# Side-chain swaps in a minibinder against a Nocardia ESAT-6-like protein

The target is an ESAT-6-like protein from Nocardia, or possibly one domain of it. Its binding site runs along two helices and the loop before the first, a largely nonpolar surface with polar and charged residues alongside.

Target sequence: MTTTNSGGYSVDLEHLNDVTTRLGGLVGFIADSLAGLDSRIAAAHQSWSGQAADAHATAHREWSQAATEAREGIDTMRAAAATAHTAYTDALTTNLGILGR

Starting minibinder, 90 residues: DPPAVQGLRKLIELAIVLAKQGHVRFAKEIVRILQEMNNAFRRASPGASDLADETEKQIERFLKTGKPEDLEDVYNALAAFIRAVIAAHQ

Here is the predicted structure of the unmutated complex.
Amino acid sequence: MTTTNSGGYSVDLEHLNDVTTRLGGLVGFIADSLAGLDSRIAAAHQSWSGQAADAHATAHREWSQAATEAREGIDTMRAAAATAHTAYTDALTTNLGILGR
Amino acid sequence: DPPAVQGLRKLIELAIVLAKQGHVRFAKEIVRILQEMNNAFRRASPGASDLADETEKQIERFLKTGKPEDLEDVYNALAAFIRAVIAAHQ
Repeated sequence: MTTTNSGGYSVDLEHLNDVTTRLGGLVGFIADSLAGLDSRIAAAHQSWSGQAADAHATAHREWSQAATEAREGIDTMRAAAATAHTAYTDALTTNLGILGR
Repeated sequence: DPPAVQGLRKLIELAIVLAKQGHVRFAKEIVRILQEMNNAFRRASPGASDLADETEKQIERFLKTGKPEDLEDVYNALAAFIRAVIAAHQ
């Protein structure tokens, strides 16, 4: 039942994969929600100009760039988890082969 | 830094930008998922539980305050925990 966690250090790679999937979905949801808000603000301020329009554009650019970078960061975390899973599986296979001889 | 910590930095930067712009609820949702990750790793990695406890402390502080400056402490604590988990896994 719990033999797969036989003491010492363990990393739950399944939970890391679940977390990165949920983070990706959340970032997408945030981006869609803020893009929708930006469209409604733009529609309400058709004659909007000057400093207020510049501040809005700057804020949009900042969160949009940060969301893009976060998506890349989530992809990096997923790739690291996949690499760690493969290395762990390879080590277990090697150790079982040695011990089973 | 390990790729997982590099990725964490990018996610924390998004949370900081969101909190600074008044989207504190979105920033808190990001941190709540990180809290779930920390809790799962604490249960799976009892040898590093002190670092997970420190991470939980910093997460709870941000969830109460919503202050973007508190997110640096969340990043530092969680990054230290992830580094320790990776080093132990070798």

Every structure and binding effect described here is computed rather than measured. Each round makes one swap in the best design so far and is judged against that design.

## The nonpolar surface and its margins

Round 1. Leu18, in the binder's first helix, rests against target Ile30. What does Leu18→Ala do to the strength of the complex?

Result: It weakens the predicted complex greatly. The variant has no reliably modelled position on the target, so its contacts are unknown. Alanine is probably too short to reach Ile30, leaving a gap in the nonpolar packing. Leu18 stays.

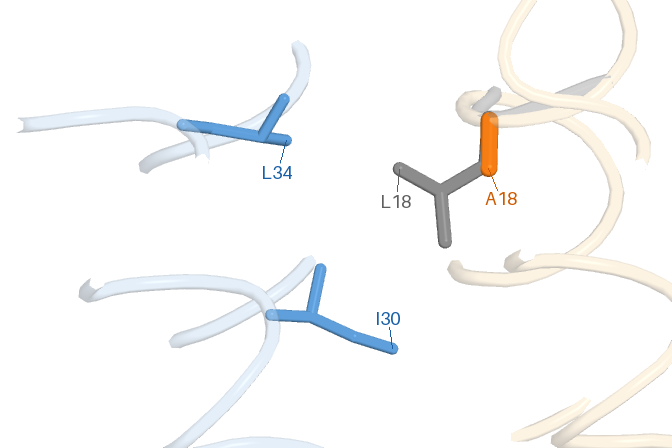
Leu18→Ala, laid onto the earlier design's pose, with the old side chain in gray, the new one in orange, and target Ile30 and Leu34 in blue. The close-ups each come from a single predicted structure, whose polar contacts are dashed; the text follows the consensus of the predictions, so the two can differ.

Round 2. Phe26, in the binder's second helix, covers target Ile30, Ser33 and Leu34. Which word describes the binding consequence of Phe26→Gln?

Result: Decline, and a steep one in the prediction. No trustworthy bound arrangement emerges. A flexible polar amide is presumably a poor substitute for a broad ring on this greasy patch, and the swap is dropped.

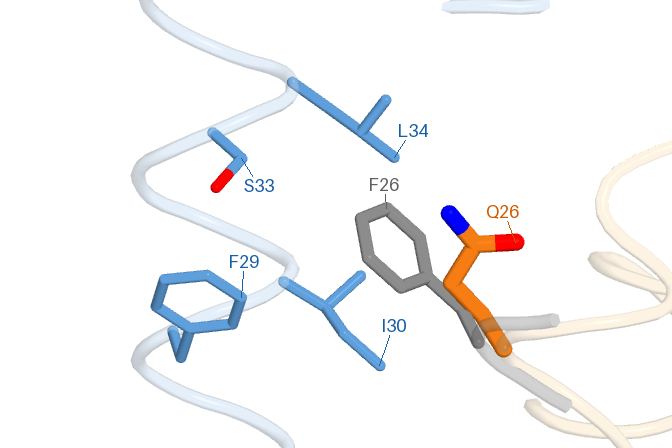
Phe26→Gln beside target Phe29, Ile30, Ser33 and Leu34.

Round 3. Ala88, in the binder's fourth helix, has no lasting contact with the target. True or false: Ala88→Gly strengthens binding?

Result: False; predicted binding is essentially unchanged. Glycine makes no consistent contact either, so the lost methyl group seems to matter little to the interface. Ala88 stays.

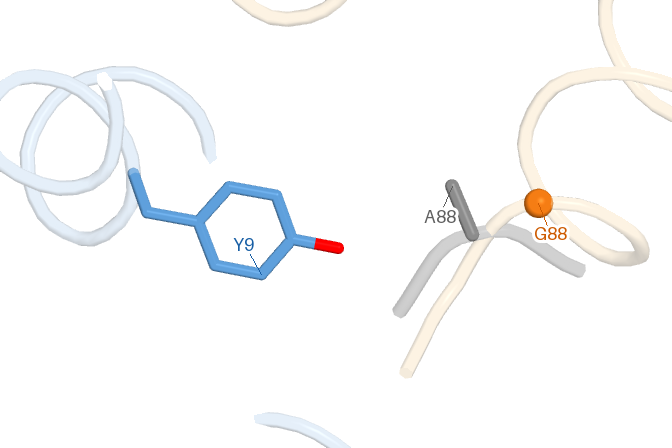
Ala88→Gly, shown with target Tyr9.

## Around the start of the target's first helix

Round 4. Glu36, in the binder's second helix, forms a salt bridge with target Arg22. With Glu36→His, is binding tightened or loosened?

Result: Loosened severely, by the look of the prediction. The variant cannot be placed on the target with confidence. Histidine is mostly uncharged at neutral pH, so the likely cost is the lost attraction to arginine. Glu36 stays.

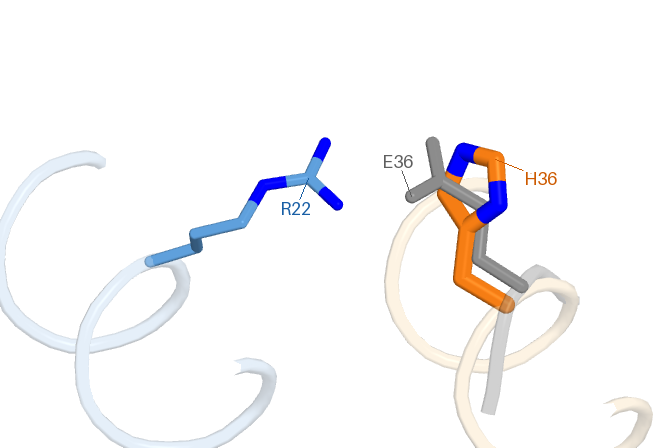
Glu36→His, laid onto the earlier design's pose, with target Arg22.

Round 5. The next binder residue, Met37, lies against target Val19. Does Met37→Val make this a better binder?

Result: No, it is predicted to be a far worse one, with a placement too uncertain to read contacts from. Valine is also nonpolar, but it lacks methionine's reach and flexibility, and its branch next to the backbone suits a helix less well. Either could contribute. Met37 stays.

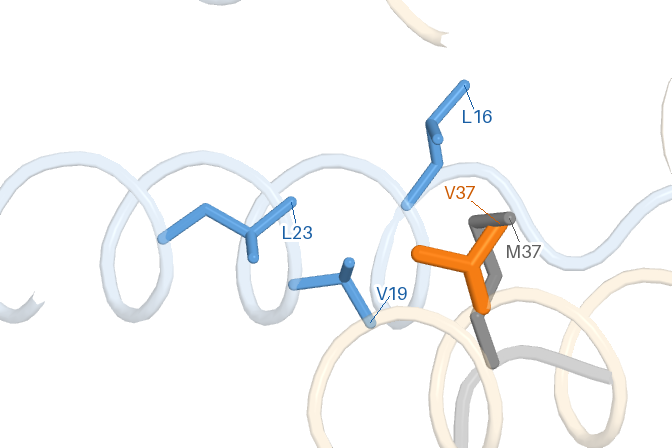
Met37→Val, laid onto the earlier design's pose, with target Leu16, Val19 and Leu23.

Round 6. Ala4, early in the binder's first helix, only grazes target Met77 and Ala80. What does Ala4→Val do to the strength of the complex?

Result: It strengthens the predicted complex. Val4 makes only light contact, with target Leu16 and Met77, but binder Leu11 now also meets Met77. The added nonpolar bulk may help this end of the helix settle against the target. The Val4 variant becomes the best design so far.

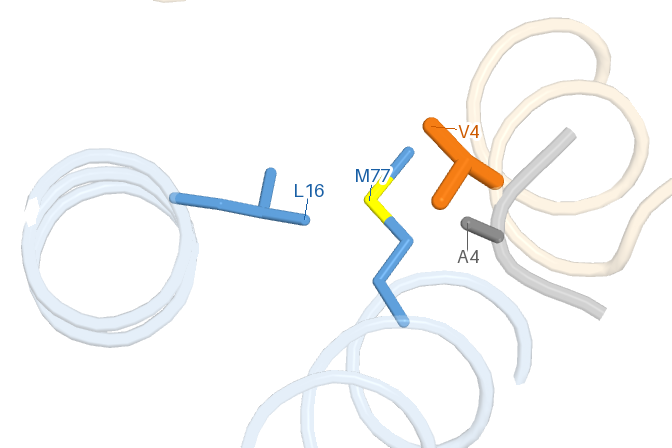
Ala4→Val with target Leu16 and Met77.

## Both ends of the nonpolar surface

Round 7. In the Val4 design, binder Phe26 touches target Phe29, Ile30, Ser33 and Leu34. What is the binding consequence of Phe26→Gln here?

Result: Decline, again predicted to be large. Gln26 keeps only the Ile30 contact. Elsewhere, binder Lys10 loses its salt bridge to target Glu69, binder Leu11 leaves target Leu23, and binder Gln21 loses its hydrogen bond to target Glu62. These distant losses suggest that the ring helps seat the whole binder. Phe26 stays.

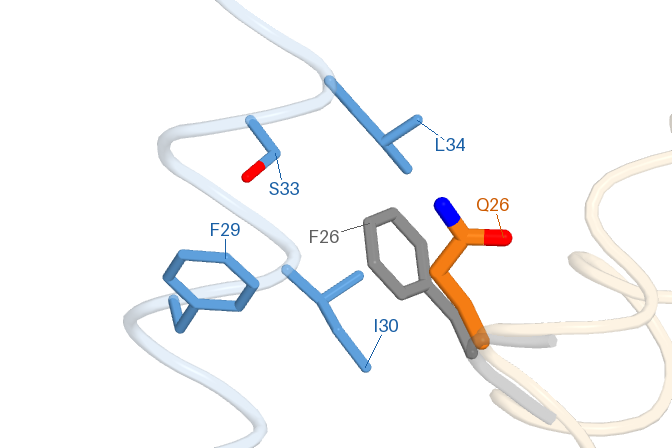
Phe26→Gln with target Phe29, Ile30, Ser33 and Leu34.

Round 8. Binder Val4 brushes target Leu16 and Met77. True or false: Val4→Phe strengthens binding to the target?

Result: True, predicted binding improves. Phe4 sits firmly against target Leu16, Met77 and Ala80, spanning both target helices. The progression from alanine through valine to phenylalanine suggests a nonpolar hollow that the smaller side chains leave partly empty. Phe4 is carried forward.

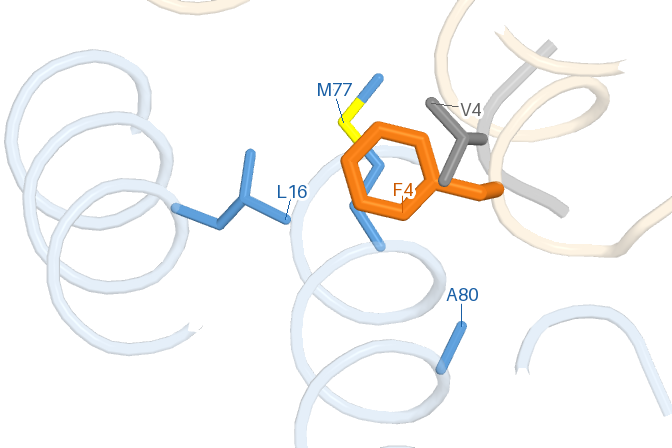
Val4→Phe with target Leu16, Met77 and Ala80.

## Along the binder's contact helices

Round 9. Ile33, in the binder's second helix, nestles against target Arg22, Leu23 and Leu26. With Ile33→Val, is binding tightened or loosened?

Result: Seemingly neither, in the prediction. Val33 retains only target Leu23, and binder Phe26 loses touch with target Phe29. The contacts do not explain why these losses cost so little, though valine does keep the position nonpolar. Ile33 stays.

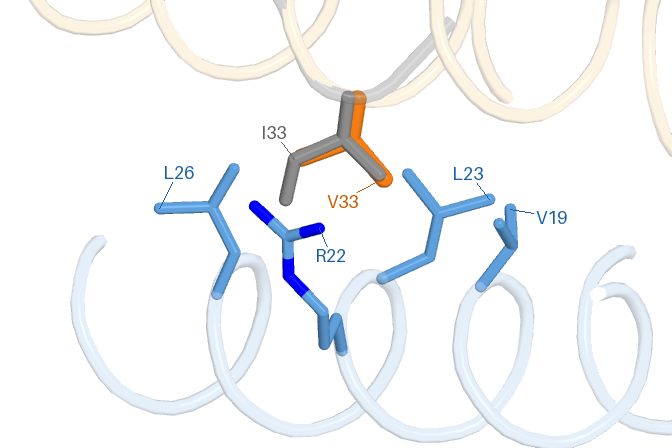
Ile33→Val with target Val19, Arg22, Leu23 and Leu26.

Round 10. Farther along that helix, binder Ala40 meets target His15 and Leu16. Does Ala40→Val make this a better binder?

Result: Yes, it is predicted to. Val40 itself touches only target His15, and binder Met37 loses a contact with target Met77. However, binder Glu36 gains a hydrogen bond to target His15 and now leans on both that residue and target Val19. The benefit may therefore be indirect, with the bulkier side chain adjusting how the helix lies. Val40 joins Phe4 in the best design so far.

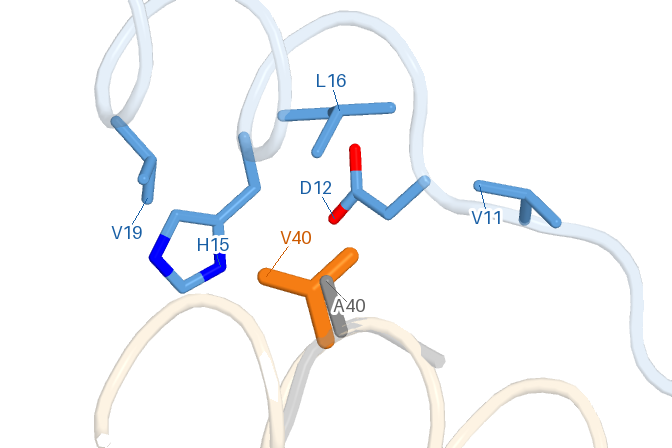
Ala40→Val with target Val11, Asp12, His15, Leu16 and Val19.

Round 11. Glu13 is in the binder's first helix but makes no regular contact with the target. What does Glu13→Arg do to the strength of the complex?

Result: Nothing notable is predicted. Arg13 finds no steady partner either, which is probably why even a reversal of charge is tolerated. Glu13 stays.

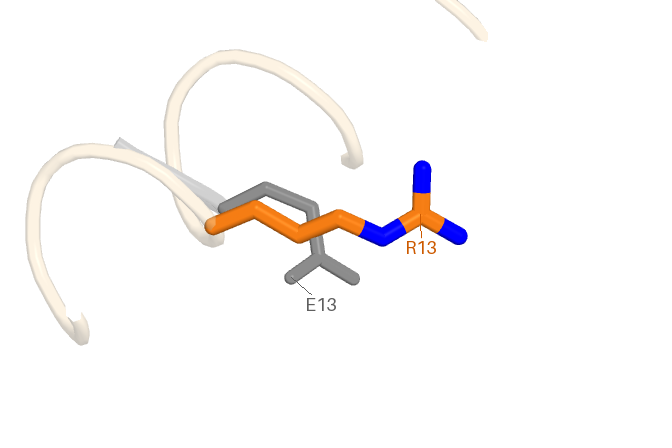
Glu13→Arg, with no target residue close enough to draw.

Round 12. With Val40 in place, binder Ile33 still contacts target Arg22, Leu23 and Leu26. Which word describes the binding consequence of Ile33→Val now?

Result: None, as far as the prediction shows. Val33 again keeps only target Leu23. Binder Ile30 parts from target Leu26 and binder Glu36 loses its hydrogen bond and packing with target His15, while binder Val40 picks up target Leu16. Position 33 appears to tolerate a slightly smaller nonpolar residue in both designs. With nothing gained, Ile33 stays.

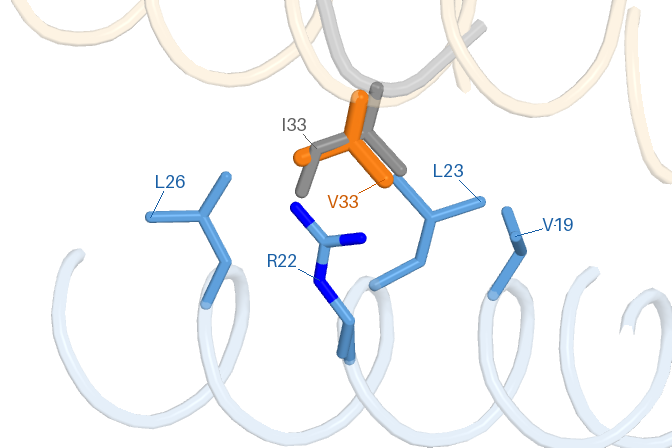
Ile33→Val beside target Val19, Arg22, Leu23 and Leu26.

## Around target Leu26 and Ile30

Round 13. Binder Phe26 spreads across target Phe29, Ile30, Ser33 and Leu34. True or false: Phe26→Val strengthens binding?

Result: False; predicted binding gets much weaker. Val26 reaches only target Ile30, and binder Glu29 loses contact with target Leu26. Nonpolar valine fares badly just as polar glutamine does, so the position seems to need the ring's size and shape, beyond simple greasiness. Phe26 stays.

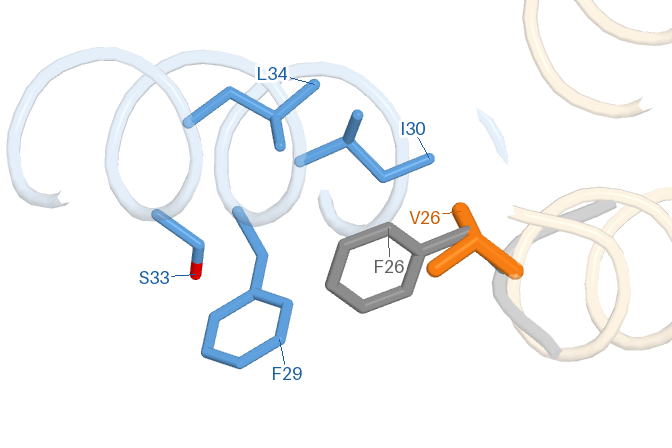
Phe26→Val with target Phe29, Ile30, Ser33 and Leu34.

Round 14. Glu29, in the binder's second helix, lies alongside target Leu26. With Glu29→Tyr, is binding tightened or loosened?

Result: Seemingly neither, as modelled. Tyr29 touches the same leucine and finds no new partner, while binder Glu36 loses its contacts with target His15 and Val19. An aromatic ring apparently adds little where it covers no further target residue. Glu29 stays.

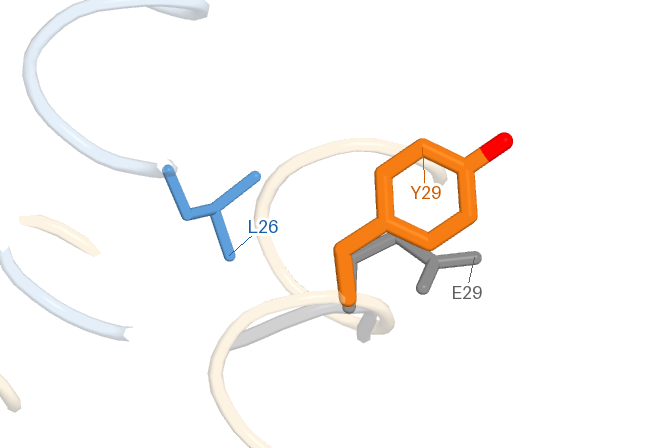
Glu29→Tyr with target Leu26.

## The edges of the site

Round 15. Gln21, at the end of the binder's first helix, rests on target Ala59 and hydrogen-bonds to its backbone and to target Glu62. Does Gln21→Val make this a better binder?

Result: No, a worse one by prediction. Val21 still touches Ala59, but its side chain cannot form hydrogen bonds, and binder Ile30 also slips off target Leu26. The missing polar links are the likeliest cause. Gln21 stays.

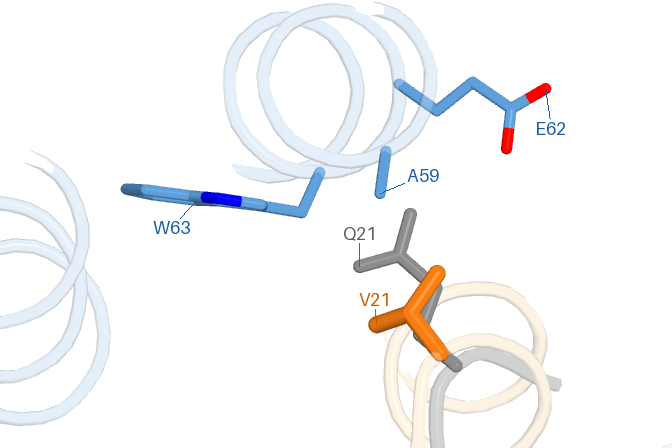
Gln21→Val with target Ala59, Glu62 and Trp63.

Round 16. Binder Ala88, in the fourth helix, remains without a consistent target contact. What does Ala88→Glu do to the strength of the complex?

Result: Nothing notable, according to the prediction. Glu88, like glycine before it, does not steadily engage the target, so the position appears to lie outside the working interface. Ala88 stays.

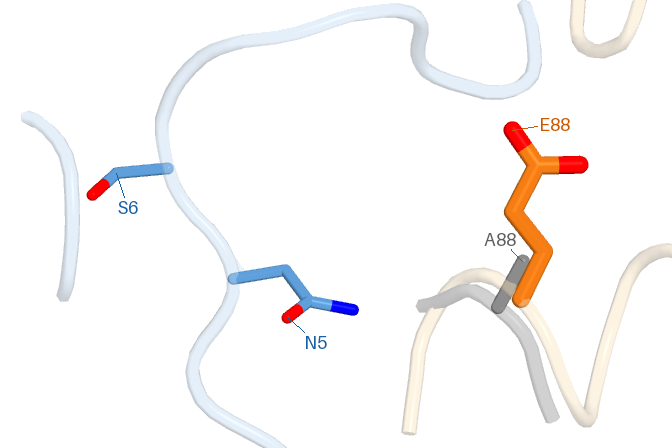
Ala88→Glu, shown with target Asn5 and Ser6.

## The whole interface

The best design overall differs from the start by Ala4→Phe and Ala40→Val. It is predicted to bind far better, and its interface is modelled with confidence.

Final sequence: DPPFVQGLRKLIELAIVLAKQGHVRFAKEIVRILQEMNNVFRRASPGASDLADETEKQIERFLKTGKPEDLEDVYNALAAFIRAVIAAHQ

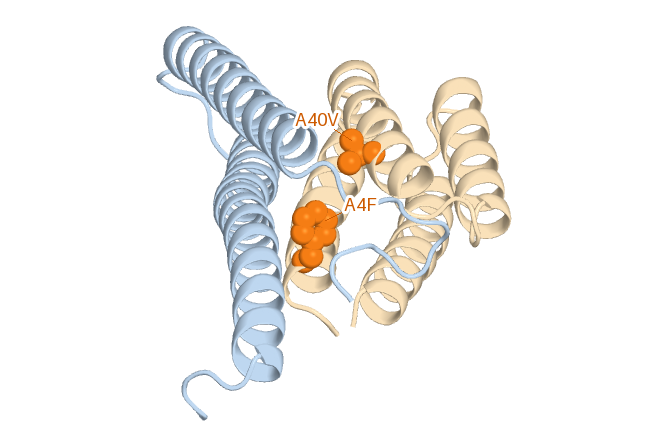
The final complex, with the target in pale blue, the binder in pale orange, and the side chains from Ala4→Phe and Ala40→Val as orange spheres.

The predictions favor two binder helices laid along the target's nonpolar surface, with an aromatic ring toward each end: Phe4 against target Leu16, Met77 and Ala80, and Phe26 over target Phe29, Ile30, Ser33 and Leu34. They also favor nonpolar side chains with enough reach at binder positions 18 and 37, here leucine and methionine, and valine over alanine at 40. Binder Leu11, Leu14 and Val17 add to the modelled packing, though no swap tests them.

Among polar residues, the predictions favor an acidic side chain at binder position 36, facing target Arg22 and His15, and a hydrogen-bonding one at 21, facing target Ala59 and Glu62.

The swaps to avoid are those that shorten binder Leu18 or Met37, remove the ring of Phe26, or strip Glu36 of its charge or Gln21 of its amide. Binder positions 13, 29, 33 and 88 accept the swaps tried, with no clear predicted gain.